Nanobody substitutions against a putative quinol monooxygenase

The target is a putative quinol monooxygenase from Desulfosediminicola.

Target sequence: MNTVYVTATVKAKPGMEKSLARELSAVVPKVRSEKGCLRYDLHISTDDVSTFLFYEIWESKEALEAHAKAPTLTTLQEKIADMIVSGEVRTWSEMNILM

Starting nanobody, numbered sequentially along the chain: QVQLQESGGGLVQAGGSLRLSCAASGSISSIYVMGWYRQAPGKEREFVAGIFDDGRTYYADSVKGRFTISRDNAKNTVYLQMNSLKPEDTAVYYCAVSTEALSWVFLKFGTNFLYWGQGTQVTVSS

All structures and binding effects here are model predictions, so experiments might show something different.

1. The first candidate is Y32D/T111Y/N112T. In the starting design, our initial reference, CDR1 residue Tyr32 rests against target Glu65. In CDR3, Thr111 and Asn112 hydrogen-bond to the target backbone at Gly87 and Val89, respectively. According to the structural model, the combination greatly decreases binding. No reliable pose emerges, so the damage cannot be traced to a particular contact.

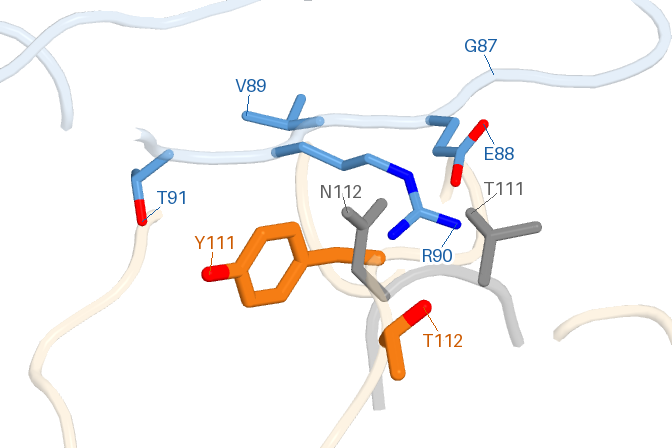
N112T and T111Y beside target Gly87 to Thr91, with old side chains gray, new ones orange and target residues blue. Here and below, any dashes link polar atoms that lie close in one sampled model; a bond that most other predictions lack is treated as absent in the text.

2. Consider Y32R/A101P/F113Y. Binder Tyr32 contacts target Glu65, Ala101 grazes target Leu64, Ala68 and Val89, and Phe113 has no lasting partner. Predicted binding is much worse, with no convincing placement of the binder. Proline may constrain CDR3 unfavorably, although losing the tyrosine could also be responsible.

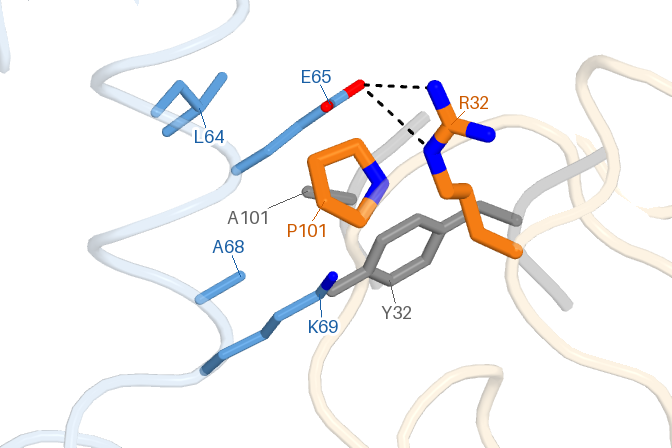
Y32R and A101P near target Leu64, Glu65, Ala68 and Lys69.

3. S103W/F106Y/N112L changes the binder's Ser103, hydrogen-bonded to target Gln77; Phe106, nestled against target Val10 and Gly87 to Val89; and Asn112, bonded to the target's Val89 backbone. The set renders the modelled binder far less sticky. Its pose is unresolved, but crowding and the loss of asparagine's amide are plausible causes.

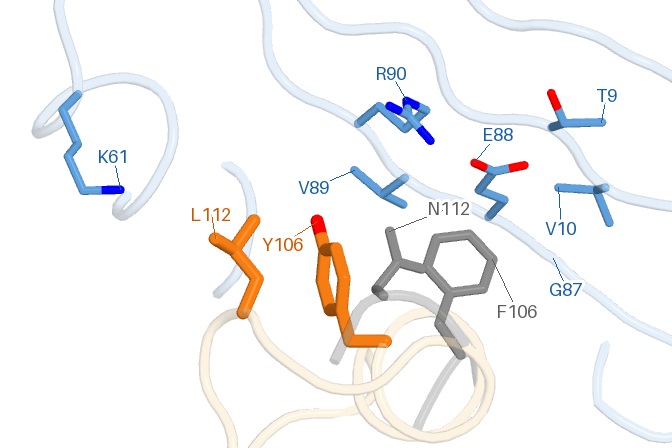
F106Y and N112L near target Val10 and Gly87 to Arg90.

4. S103G/K108R/T111R replaces the binder's Ser103, bonded to target Gln77; Lys108, which brushes target Ala81; and Thr111, bonded to the target's Gly87 backbone. If these are applied, predicted binding goes up sharply, and this candidate becomes the reference. Gly103 only skims Gln77, Arg108 bonds to the Ala81 backbone, and Arg111 makes a backbone hydrogen bond with target Arg90. Binder Thr99 and Trp104 gain backbone hydrogen bonds with target Lys61 and Gln77, respectively. Binder Ala101 settles against target Glu65, while Asn112 loses its packing against target Val89. Glycine may let the loop reseat while the arginines extend its reach, but their contributions cannot be separated.

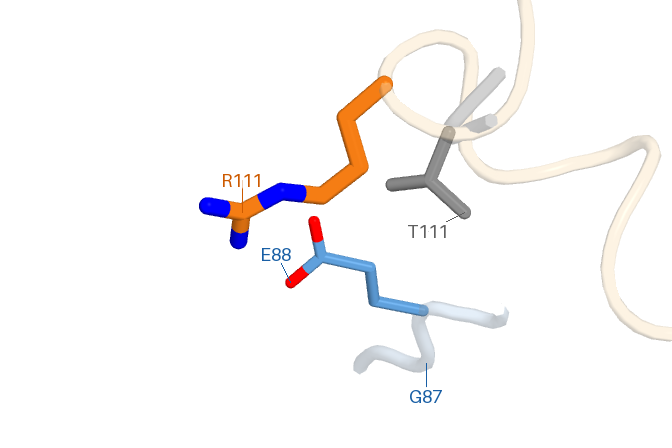
T111R beside target Gly87 and Glu88.

5. D53E lengthens CDR2 residue Asp53, which forms a salt bridge with target Lys69. According to the model, this strongly decreases binding. Glu53 finds no stable partner, and CDR3 loses contacts with target Lys61, Glu65 and Gln77. Since the charge is unchanged, the salt bridge probably depends on aspartate's shorter reach.

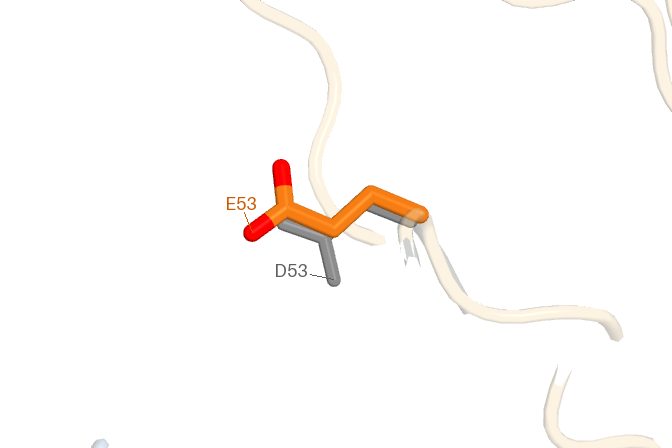
D53E, with the old binder laid onto the new pose and no target residue close enough to draw.

6. Take T99N/F106L/F109G. Binder Thr99 has a backbone hydrogen bond with target Lys61, while Phe106 and Phe109 together cover target Val10, Ile84 to Gly87, and Val89. The set worsens predicted binding severely and leaves no dependable pose. Removing both rings probably strips away much of the hydrophobic contact, though Asn99 may contribute.

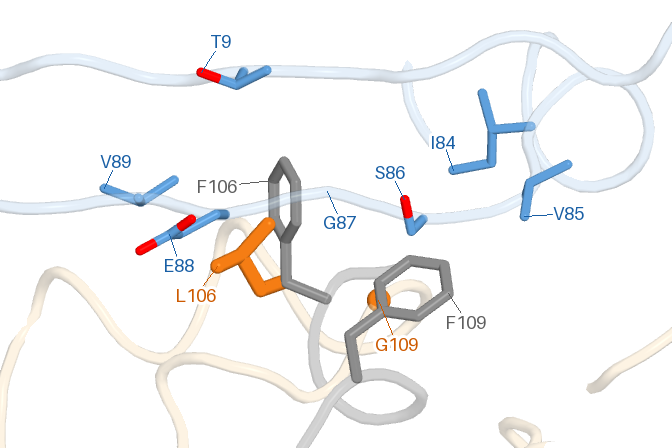
F106L and F109G near target Thr9 and Ile84 to Val89.

7. E100R reverses the charge of CDR3 residue Glu100, which lies against target Thr91. It makes the binder stickier in the prediction and joins the reference. Arg100 keeps that contact and hydrogen-bonds to the target's Val89 backbone. The new bond may outweigh both the nearby positive charge of target Arg90 and the loss of binder Arg111's backbone bond to that residue.

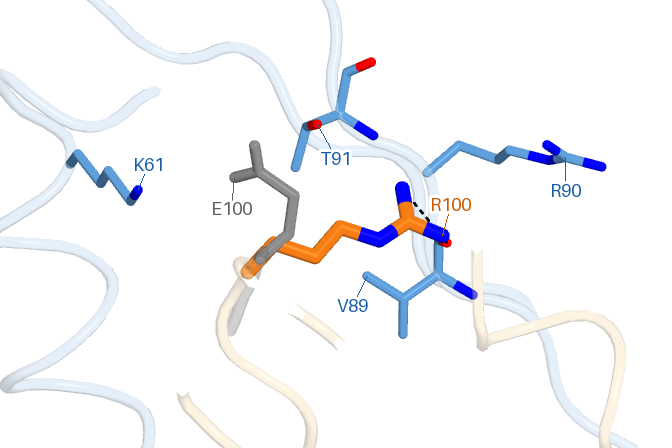
E100R among target Lys61, Val89, Arg90 and Thr91.

8. D53T/F109L/R111Q alters binder Asp53 and Arg111, now salt-bridged to target Lys69 and Glu88, respectively, and Phe109, which lies along target Ile84 to Gly87. With these applied, computed binding drops steeply. Thr53 hardly reaches Lys69, Leu109 loses Gly87, and Gln111 instead touches target Ser86 and bonds to the Gly87 backbone. Binder Phe106 also leaves target Val10. New contacts with target Glu78, Ile80 and Asp82 apparently cannot repay the lost bridges and packing.

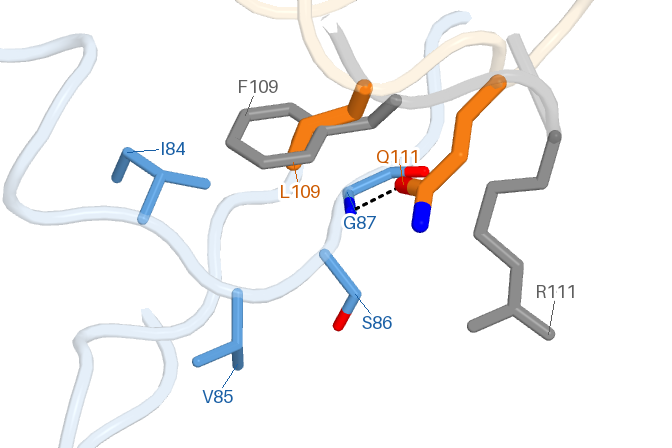
F109L and R111Q along target Ile84 to Gly87, with the old binder laid onto the new pose.

9. L102F enlarges CDR3 residue Leu102, which touches target Val89. According to the model, binding is essentially unaffected, so the reference keeps leucine. Phe102 meets the same valine, suggesting that the ring fits but adds little.

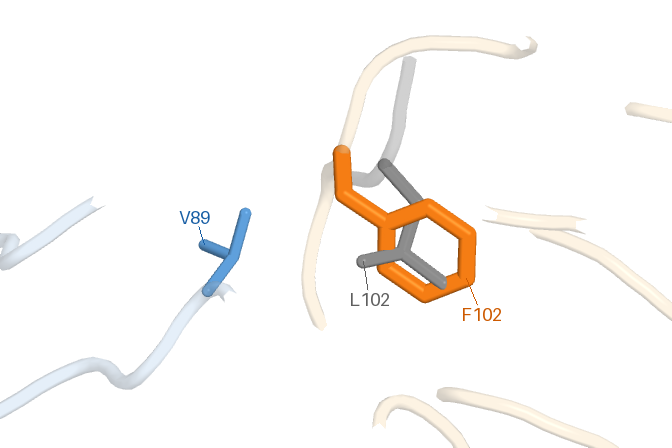
L102F beside target Val89.

10. Consider F109Y, which adds a hydroxyl to the binder ring lying along target Ile84 to Gly87. Predicted binding worsens greatly. Tyr109 retains Val85 to Gly87 but loses Ile84. A likely explanation is that the hydroxyl is hard to accommodate near this nonpolar residue and displaces the ring.

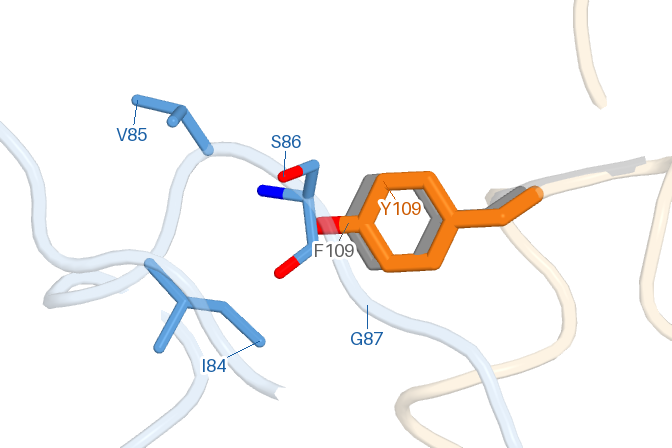
F109Y along target Ile84 to Gly87.

11. T99D/G103A/F106V changes the binder's Thr99, backbone-bonded with target Lys61; Gly103, just touching target Gln77; and Phe106, seated on target Val10 and Gly87 to Val89. The trio is predicted to render the binder much less sticky. No trustworthy pose remains. Valine may be too short to replace the ring, and alanine may disturb the loop's turn.

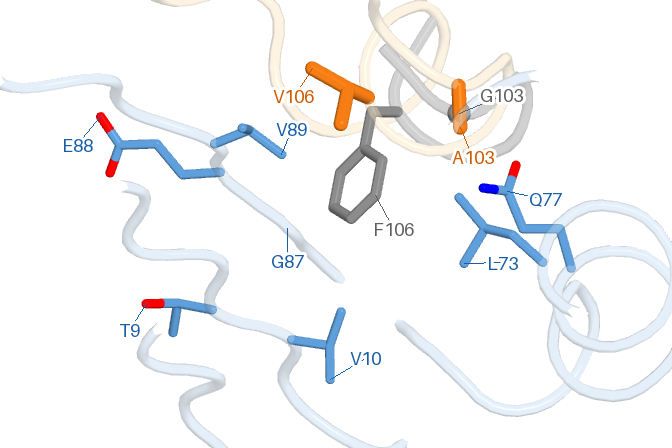
F106V and G103A near target Val10, Gln77 and Gly87 to Val89, with the variant laid onto the earlier pose.

12. L114D replaces Leu114, a CDR3 residue without persistent target contact. If it is applied, predicted binding goes up, and the reference takes the substitution. Asp114 has no persistent contact either, so the interface contacts do not explain the gain.

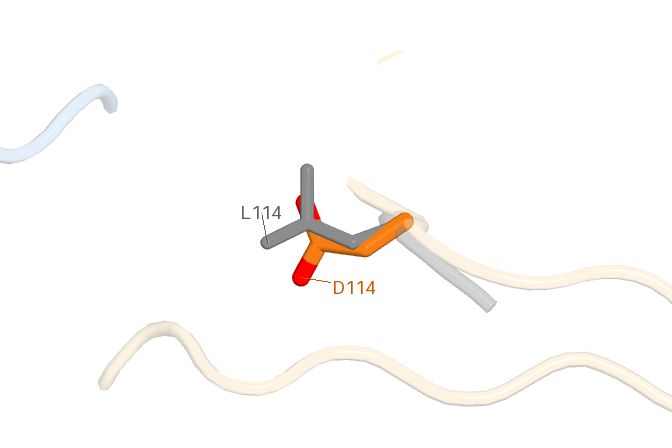
L114D, with no target residue close enough to draw.

13. R56K exchanges CDR2 residue Arg56, which grazes target Lys69, for another positive side chain. The model shows binding about unchanged, and the reference keeps arginine. Lys56 has no regular partner, while binder Trp104 picks up target Glu78. Position 56 looks peripheral.

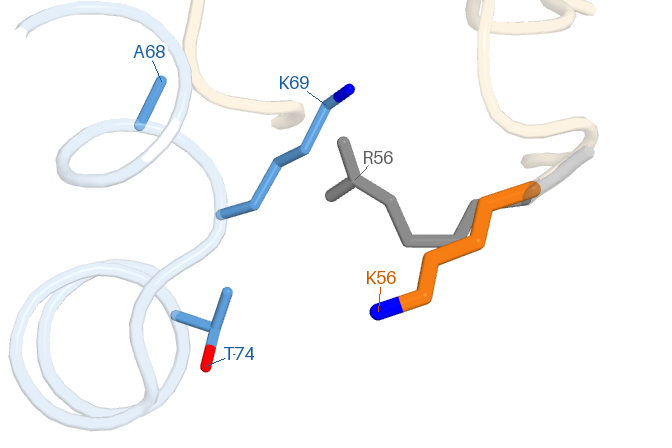
R56K near target Ala68, Lys69 and Thr74.

14. Now take R100M/R111G/N112Q. Binder Arg100 bonds to the target's Val89 backbone, Arg111 pairs with target Glu88, and Asn112 bonds to the target backbone at Gly87 and Val89. Expected binding is far worse. Met100 lies against target Val4, Lys61 and Thr91, Gly111 loses contact, and Gln112 keeps the Val89 bond but not the Gly87 bond. The added packing seems a poor trade for those polar interactions.

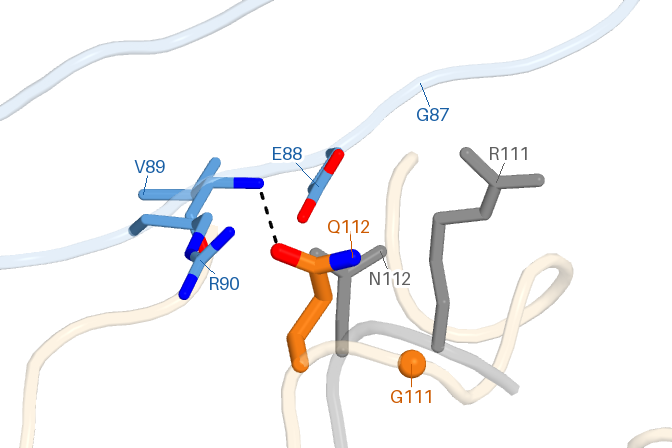
N112Q and R111G beside target Gly87 to Arg90.

15. N112G removes the binder side chain that rests on target Glu88 and bonds to the backbone on either side of it. This alone leaves the modelled binder far less sticky, with no credible pose. Asparagine's amide probably holds CDR3 in register with the target strand, and glycine may also loosen the loop.

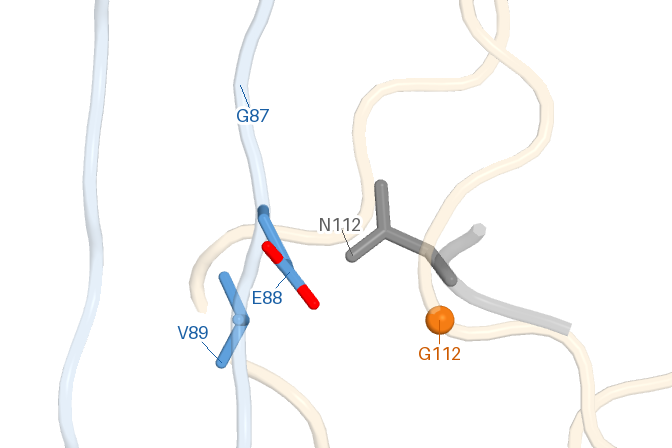
N112G beside target Gly87, Glu88 and Val89.

16. Y32D, now on its own, replaces the CDR1 ring that leans on target Glu65. If it is applied, predicted binding falls a long way. Asp32 makes no lasting contact, binder Ala101 loses Glu65, and binder Val105 loses its backbone bond with target Gln77. Lost ring packing is a likely cause, perhaps compounded by repulsion between the acids.

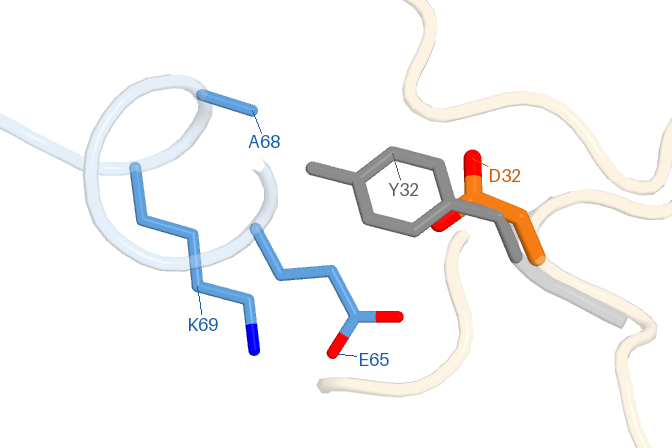
Y32D near target Glu65, Ala68 and Lys69.

17. L102I/F106H/F109W changes the binder's Leu102, Phe106 and Phe109, which together cover target Val10 and Ile84 to Val89. According to the model, binding decreases greatly, and the binder cannot be placed with confidence. Histidine's polarity, tryptophan's bulk or isoleucine's branching could each upset the fit.

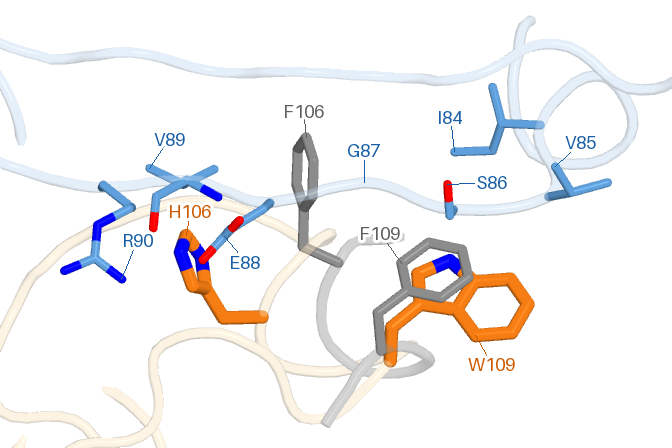
F109W and F106H along target Ile84 to Arg90, with the variant laid onto the earlier pose.

The best design is candidate 12, carrying E100R/S103G/K108R/T111R/L114D. Its interface is modelled with confidence, and its predicted binding is far better than the starting design's.

Final sequence: QVQLQESGGGLVQAGGSLRLSCAASGSISSIYVMGWYRQAPGKEREFVAGIFDDGRTYYADSVKGRFTISRDNAKNTVYLQMNSLKPEDTAVYYCAVSTRALGWVFLRFGRNFDYWGQGTQVTVSS

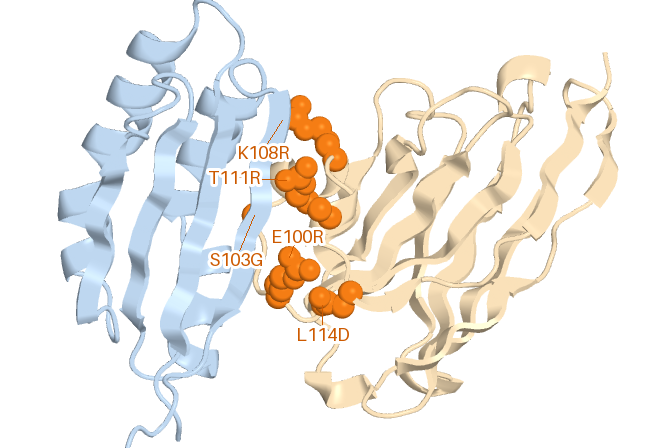
The whole final complex, with the target pale blue, the binder pale orange and side chains that differ from the start as orange spheres.

The predictions favor a CDR3 that covers target Ile84 to Val89 and neighboring Val10 with hydrophobic side chains while hydrogen-bonding to the strand's backbone. That means keeping binder Phe109 and the short amide of Asn112, both supported by single substitutions. Binder Phe106 also looks important, although it is only ever changed alongside other residues. Position 102 accepts leucine or phenylalanine.

Around that core, the model favors binder Arg100 reaching the target's Val89 backbone, Tyr32 against target Glu65, and the short acid Asp53 paired with target Lys69. Binder Gly103, Arg108 and Arg111 are favored as a group, with the arginines engaging the target's Ala81 backbone and Glu88, respectively. Binder Asp114 helps for reasons the contacts leave open. The clearest things to avoid in the binder are an acid at 32, a longer acid at 53, a ring hydroxyl at 109 and loss of the side chain at 112. Even conservative substitutions can cost a great deal of predicted binding here.